An antibody Fv against a bacterial VRR-NUC domain

A methionine near the end of the C-terminal helix sits at the centre of this site on a bacterial VRR-NUC domain-containing protein. Every structure and binding effect described here is a computed prediction, not a measurement.

Target: MTEQKIQKRILRFLKDIGAYPAKIVTGNRAGIPDILACVNGRFVAIEVKVPGKEATKLQDLHLQRIKEAGGVAFVAHGADEVREALMKAGLI

Starting Fv: VH: QVQLQESGPELVKPGASVKISCKASGYTFTNYAMSWVKQSNGKSLEWIGIIFPDINNTNYNQKFKGKATLTVDQASSTAYMQLNSLTSEDSAVYYCVRAEKKDFALAYWGQGTTLTVSS VL: DIVLTQSPSSIYASLGERVTLTCKASQDIYEYLNWFQQKPGKSPKTLIYRASNLMDGVPSRFSGGGSGQDYSLTISSLEFEDIGIYYCLQNLRAPWTFGGGTRLEIK

The two are predicted to dock like this:
């Protein structure tokens, strides 16, 4: 399954639970997370990878900076991982 | 083989607190979330919440916030639920249930703990 | 909260009959629907997760289906051991909610 198909499934899931998701297609710097969403009033950022792949060091840096700013940020390989992460964060 | 062993039945007075335990065995405790379910009158089922032992974080049904507190002890592979300010409405059977990673399926149920709150 | 309405509330059927239980959700739950069996004096036993996936060790006469708001559990040929109460649960999002149950009895 391609990363783009995984992203589409994640976006659909976020919409289904009542979040406001957006796919990021351009940004002002490299390594910005693929999906940003408002979930129950929280800033959520998701770096999407195909199974077996990891975030780059630059991508990890962005995720960490978002967490330090008070957001929820993580890597996901599918909608099940997004669901687990959001449940762990108390947002769904 | 996965087993969840809950603590024995409790008979308590109104206003007291109780702590129900759920001892897990047959798997790596920190790899799976533990959910709790209340069953009233042998029929009515309610989800109380879920706890993630690896990060000790919880997600509660709003109805049970302030009533129930979920905790874990990783060293003993045991999940706990404390119920406060007990009333007769808290009389029920309480189950611990392991949530699977796939779809949070509720695959393994404890035997249940009967709580009776009486004056 | 997502409300699950189970029907019928009771079924009285003969051995060997095909039995269908329904669970209707108050909104689309995207197949995040689970089925449980509870026999008298016992803990619930999960039969089906994600609408149609049979749990390991559950007899193949049980099957689940549906989508959107409308879900069903089918027992292809009723056996005596199937007596009990059947519940559905949605776990799309918190709070997870149960249906009121369907009681299954044998004639």
């Amino acid at each position: 399954m391609t990363e783009q198909k995984i992203q589409k499934r994640i976006l659909r899931f976020l919409k289904d639970i009542g979040a406001y998701p957006a796919k990021i297609v351009t940004g002002n710097r490299a390594g910005i997370p693929d999906i940003l969403a408002c979930v129950n009033g929280r800033f959520v950022a998701i770096e999407v990878k195909v199974p077996g792949k990891e975030a780059t060091k630059l991508q990890d840096l962005h995720l960490q900076r978002i967490k330090e700013a008070g957001g929820v940020a993580f890597v996901a390989h599918g909608a099940d991982e997004v669901r687990e992460a959001l449940m762990k964060a108390g947002l769904i | 083989q996965v087993q969840l062993q809950e603590s024995g039945p409790e008979l308590v007075k109104p206003g007291a607190s109780v702590k129900i335990s759920c001892k897990a065995s047959g798997y790596t405790f920190t790899n799976y979330a533990m959910s709790w379910v209340k069953q009233s009158n042998g029929k009515s089922l309610e989800w109380i919440g879920i706890i993630f032992p690896d990060i000790n974080n919880t997600n509660y049904n709003q109805k049970f916030k302030g009533k129930a507190t979920l905790t874990v002890d990783q060293a003993s592979s045991t999940a706990y639920m404390q119920l406060n300010s007990l009333t007769s409405e808290d009389s029920a059977v309480y189950y611990c249930v392991r949530a699977e990673k796939k779809d949070f399926a509720l695959a393994y149920w404890g035997q249940g703990t009967t709580l009776t709150v009486s004056s | 909260d997502i409300v699950l309405t189970q029907s019928p509330s009771s079924i009285y059927a003969s051995l060997g009959e095909r039995v269908t239980l329904t669970c209707k959700a108050s909104q689309d739950i995207y197949e995040y629907l689970n089925w449980f069996q509870q026999k008298p004096g016992k803990s619930p036993k999960t039969l089906i997760y994600r609408a149609s996936n049979l749990m390991d060790g559950v007899p193949s006469r049980f099957s689940g289906g549906g989508s959107g708001q409308d879900y069903s559990l089918t027992i292809s040929s009723l056996e005596f051991e199937d007596i009990g109460i059947y519940y559905c649960l949605q776990n799309l999002r918190a709070p997870w909610t149960f249906g009121g149950g369907t009681r299954l009895e044998i004639k």

Numbering is sequential along each chain. Binder residues are labelled heavy or light, and the rest belong to the target.

That methionine, M87, starts out surrounded by heavy I50, F52, N59 and F104 and light W96. Next door, K88 forms a salt bridge with heavy D54. The light chain covers R83, reaches the terminal I92, and touches D16 and I17 on an earlier helix. Each candidate is made from the parent, the best design so far, and compared with it.

Introducing heavy I50->K/N59->G is predicted to decrease affinity. Heavy K50 still lies against M87, but the glycine gives up both the side-chain contact and the hydrogen bond to the M87 backbone. The salt bridge to K88 also goes, and a new one between light D28 and R12 apparently does not compensate.

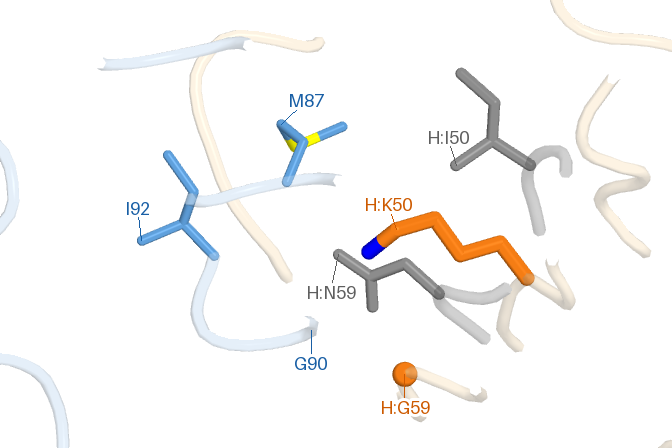
Heavy I50->K/N59->G beside M87, G90 and I92, with old side chains gray, new ones orange and target residues blue. Here and below, any dashes link polar atoms that lie close in one sampled model; a bond that most other predictions lack is treated as absent in the text.

What light Y30->R/Y32->N produces is weaker predicted binding. Light R30 still rests on D16, without forming a salt bridge. Light N32 hydrogen-bonds to R83 where a ring used to lie against it, and light R50 now sits near that same positive charge. Lost aromatic surface and repulsion may both contribute.

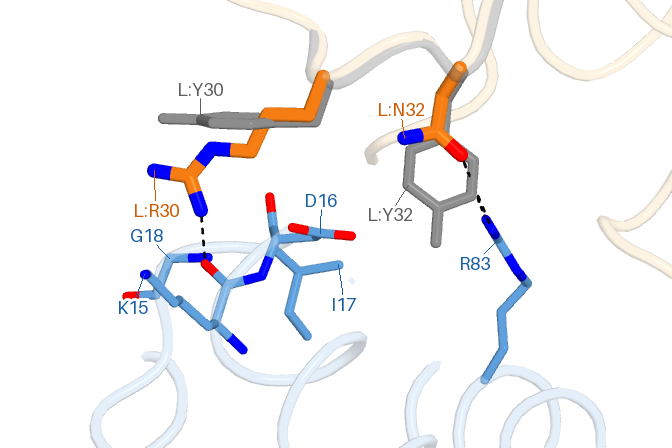
Light Y30->R/Y32->N with D16, R83 and neighbouring target residues.

For this binder, light Y30->R/Y32->L greatly hinders modelled binding. Light R30 adds a hydrogen bond to the K15 backbone, but light L32 only grazes R83. Since this differs from the previous candidate only at light 32, leucine looks worse there than asparagine, perhaps because it offers the arginine neither a flat face nor a polar partner.

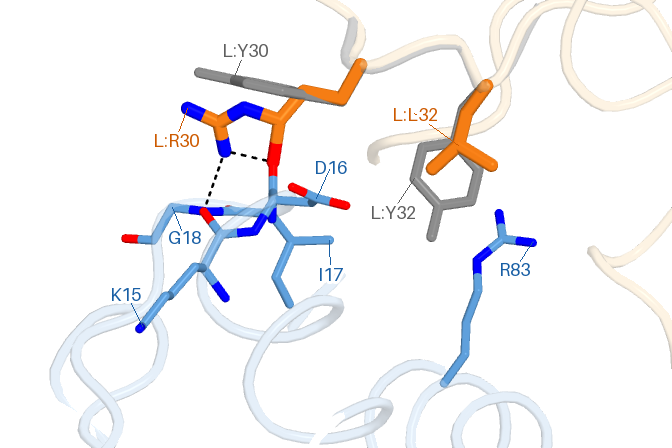
Light Y30->R/Y32->L with K15, D16 and R83.

The variant with heavy N57->R and light Y32->F/A94->P is expected to engage the target less strongly than the parent. Heavy R57 extends its backbone hydrogen bonding from K88 to A89, and light F32 stays against R83. Proline touches M87 and I92 but, lacking an amide hydrogen, loses light 94's main-chain bond to I92. Heavy D54 and I55 also let go of K88.

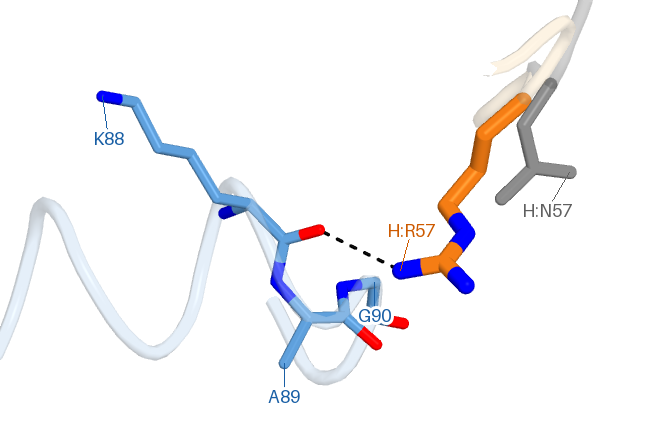
Heavy N57->R beside K88, A89 and G90.

Introducing heavy F52->E/D54->Y/F104->A sharply decreases predicted affinity. The complex cannot be modelled reliably, so the new contacts are unknown. Removing both phenylalanines around M87 along with the acid that pairs with K88 plausibly dismantles the core of the interface.

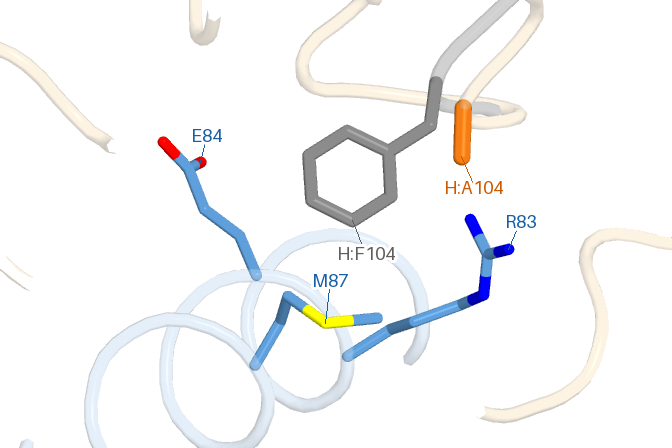
Heavy F104->A laid onto the parent's pose, with R83, E84 and M87.

What heavy D54->E/F104->I gives is weaker computed binding. Although charge and hydrophobicity are conserved, neither new side chain holds a steady contact: the K88 salt bridge goes, as does the ring across R83, E84 and M87. Heavy I50 and N59 lose their packing against M87, while light Y32 and R50 pick up D80. Length and shape seem to matter here.

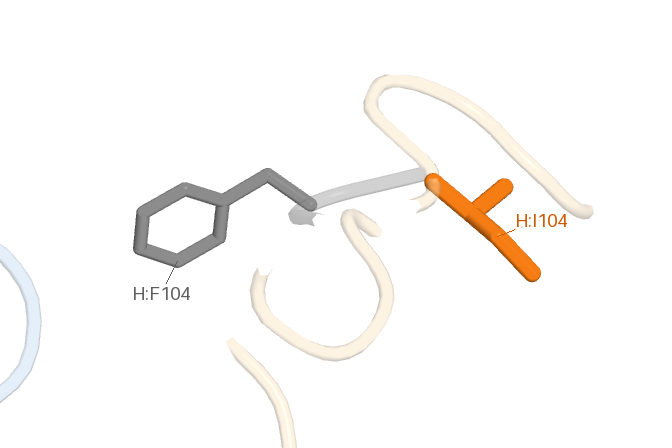
Heavy F104->I, with no target residue near enough to be drawn.

For this binder, light N91->R/L92->I is predicted to hinder binding severely, and no trustworthy pose emerges. In the parent, the light N91 backbone bonds to R83 and light L92 touches I17. An arginine so near R83 could repel it, though the branched isoleucine may also fit poorly.

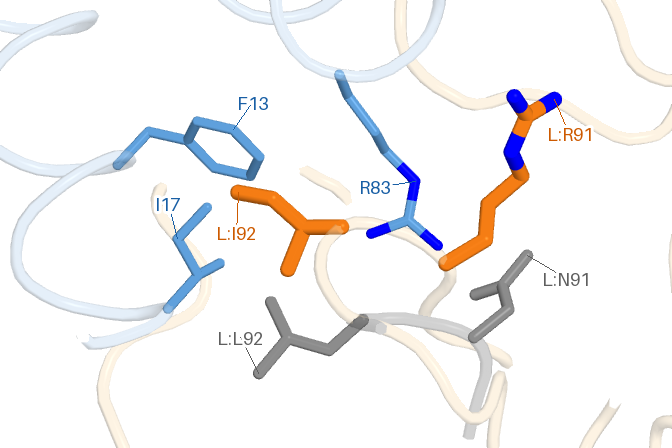
Light N91->R/L92->I with F13, I17 and R83.

The variant with heavy F52->W/F104->H and light N91->D is modelled to engage the target far less strongly than the parent. Heavy W52 adds E84 to its contacts with M87 and K88, and light D91 gains a salt bridge to R83. But heavy H104 finds no stable partner, and heavy I50 and N59 again lose their packing against M87. I suspect that loosening around the methionine outweighs the gains.

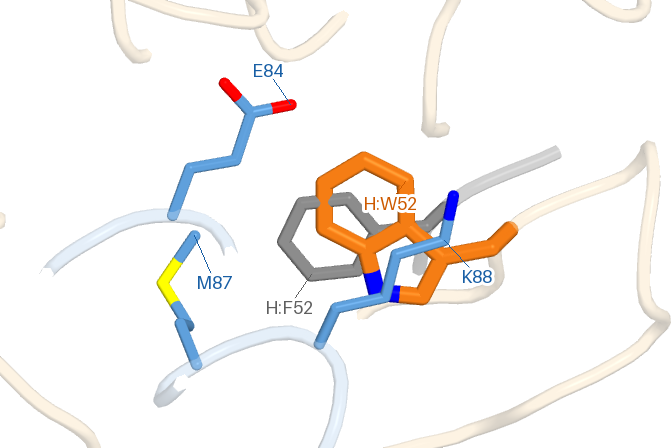
Heavy F52->W against E84, M87 and K88.

Introducing light L92->W/A94->S increases predicted affinity, and this candidate becomes the parent. Where leucine touched only I17, tryptophan spreads over F13, D16 and I17, while serine keeps the main-chain bond to I92. Wider coverage of this partly hydrophobic helix face is a plausible reason, but the serine could contribute too.

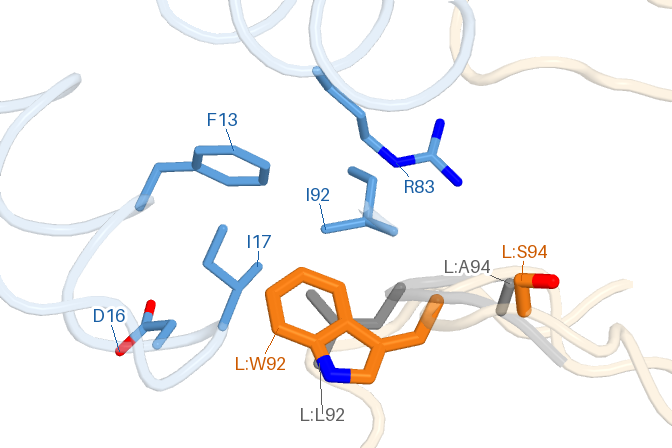
Light L92->W/A94->S with F13, D16, I17 and I92.

What heavy N57->D with light Y30->N produces is much weaker predicted binding. Heavy N57 was hydrogen-bonded to the K88 backbone, probably as a donor, a role aspartate cannot fill. Light N30 hardly reaches D16, where the tyrosine rested. Heavy K102 gains a salt bridge to D80, but both edges of the interface have loosened.

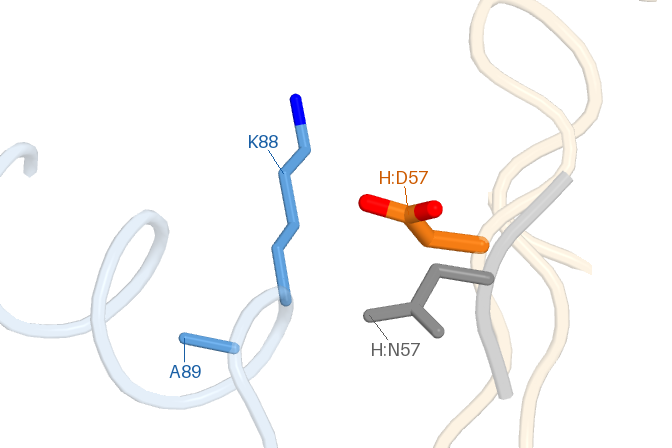
Heavy N57->D beside K88 and A89.

For this binder, heavy K102->S with light N53->T/W92->L helps modelled binding, giving a new parent. Heavy 102 goes from no steady contact to brushing R83 and E84, and light 53 stays clear of the target. The restored leucine keeps F13, gives up D16 and I17, and bonds to R83 through its backbone. Light Y30 now meets F13 and hydrogen-bonds to D16, heavy F104 shifts from R83 to K88, and light R93 loses a bond to the I17 backbone. The tryptophan is thus dispensable, though no single mutation can be credited.

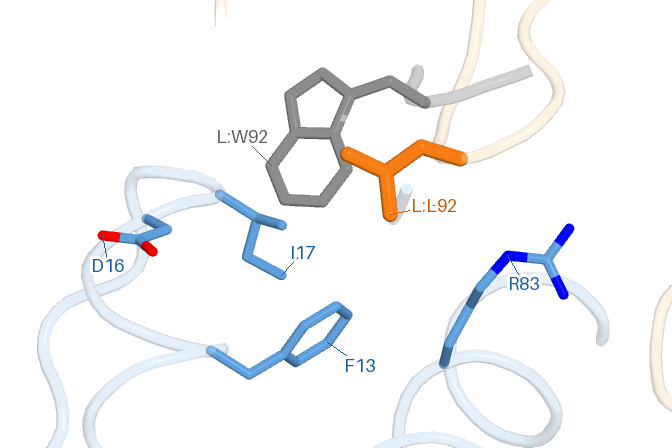
Light W92->L with F13, D16, I17 and R83.

The variant with heavy E100->L and light R93->I is expected to engage the target more strongly than the parent, and replaces it. Heavy 100 has no steady contact before or after, and light 93 lies against I17 and I92 in both forms, so the contacts alone do not explain the gain. An isoleucine may simply suit two hydrophobic neighbours better than an arginine does.

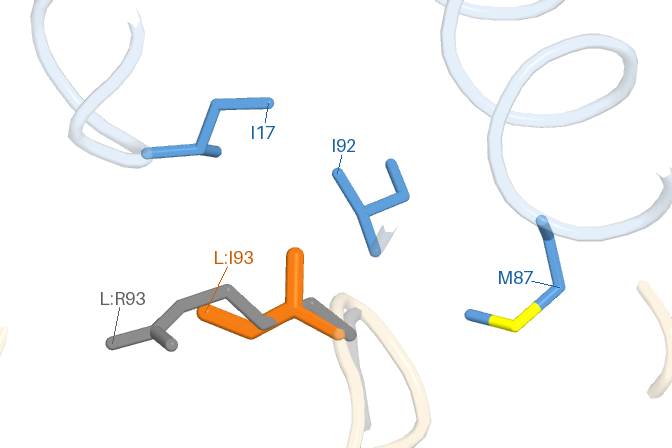
Light R93->I with I17, M87 and I92.

Introducing heavy S102->R with light Y32->I decreases computed affinity. The arginine turns a glancing contact into a salt bridge with E84, and the heavy D103 backbone bonds there too. Light I32 still touches R83 but cannot make the hydrogen bond that the parent's tyrosine now has with D80. That loss may outweigh an ion pair at the surface.

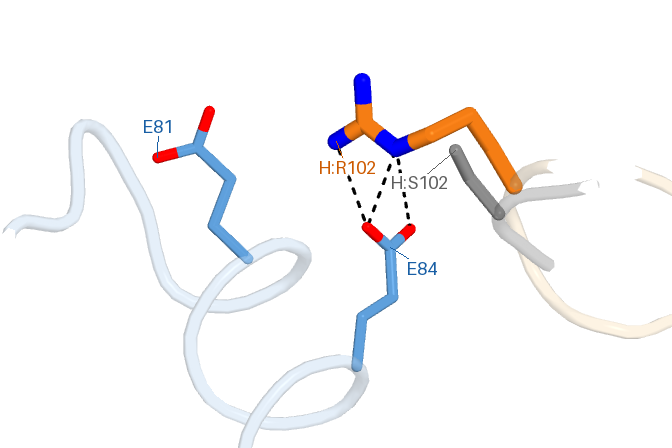
Heavy S102->R near E81 and E84.

What heavy N59->Q with light Y32->L yields is far weaker predicted binding. In this parent, heavy N59 bonds to the backbones of M87 and I92 and nestles against M87 and G90; the longer glutamine keeps only I92. Light L32 retains R83 but loses D80, and heavy D54 and I55 release K88. New light-chain contacts along F13, D16 and I17 do not appear to make up for this.

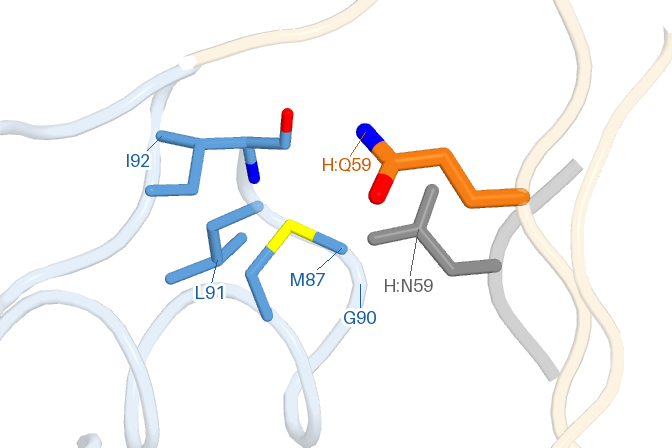
Heavy N59->Q with M87, G90, L91 and I92.

For this binder, light R50->K/L92->F is predicted to hinder binding. Light F92 keeps leucine's contacts and adds I17, but light K50 scarcely reaches D80, where arginine made a salt bridge, and heavy N59 no longer packs against M87. The shorter lysine is a likely cause, although it is not tested alone.

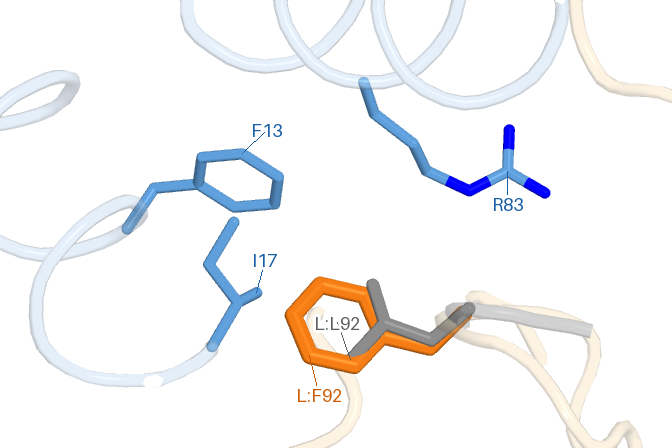
Light L92->F with F13, I17 and R83.

The best design overall is therefore the parent carrying heavy E100->L/K102->S and light N53->T/R93->I/A94->S. It is predicted to bind far better than the start, with a confidently modelled interface.

Final Fv: VH: QVQLQESGPELVKPGASVKISCKASGYTFTNYAMSWVKQSNGKSLEWIGIIFPDINNTNYNQKFKGKATLTVDQASSTAYMQLNSLTSEDSAVYYCVRALKSDFALAYWGQGTTLTVSS VL: DIVLTQSPSSIYASLGERVTLTCKASQDIYEYLNWFQQKPGKSPKTLIYRASTLMDGVPSRFSGGGSGQDYSLTISSLEFEDIGIYYCLQNLISPWTFGGGTRLEIK

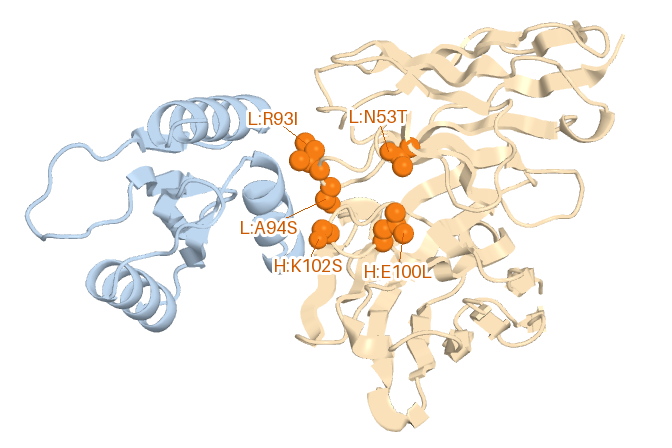
The final complex, with the target pale blue, the binder pale orange and side chains that differ from the start as orange spheres.

Because the mutations all come in groups, the preferences at single positions are inferences. The predictions favor enclosing M87 with aromatics, namely heavy F52 and F104 and light W96. At K88 they favor a short acid at heavy 54 and a hydrophobe at heavy 55, with asparagines at heavy 57 and 59 bonding to the exposed backbone around the helix end.

On the light chain they favor Y32 across R83 and D80, R50 paired with D80, and Y30 against F13 and D16. The loop through light 91 to 94 does best with asparagine at 91, a hydrophobe at 92 for F13, isoleucine at 93 for I17 and I92, and a small residue at 94 that keeps the main-chain bond to I92.

What the predictions disfavor is replacing heavy F104, either light-chain tyrosine or those heavy-chain asparagines, or putting arginine at light 91 or proline at light 94. New salt bridges never rescue a candidate that gives up this packing and hydrogen bonding.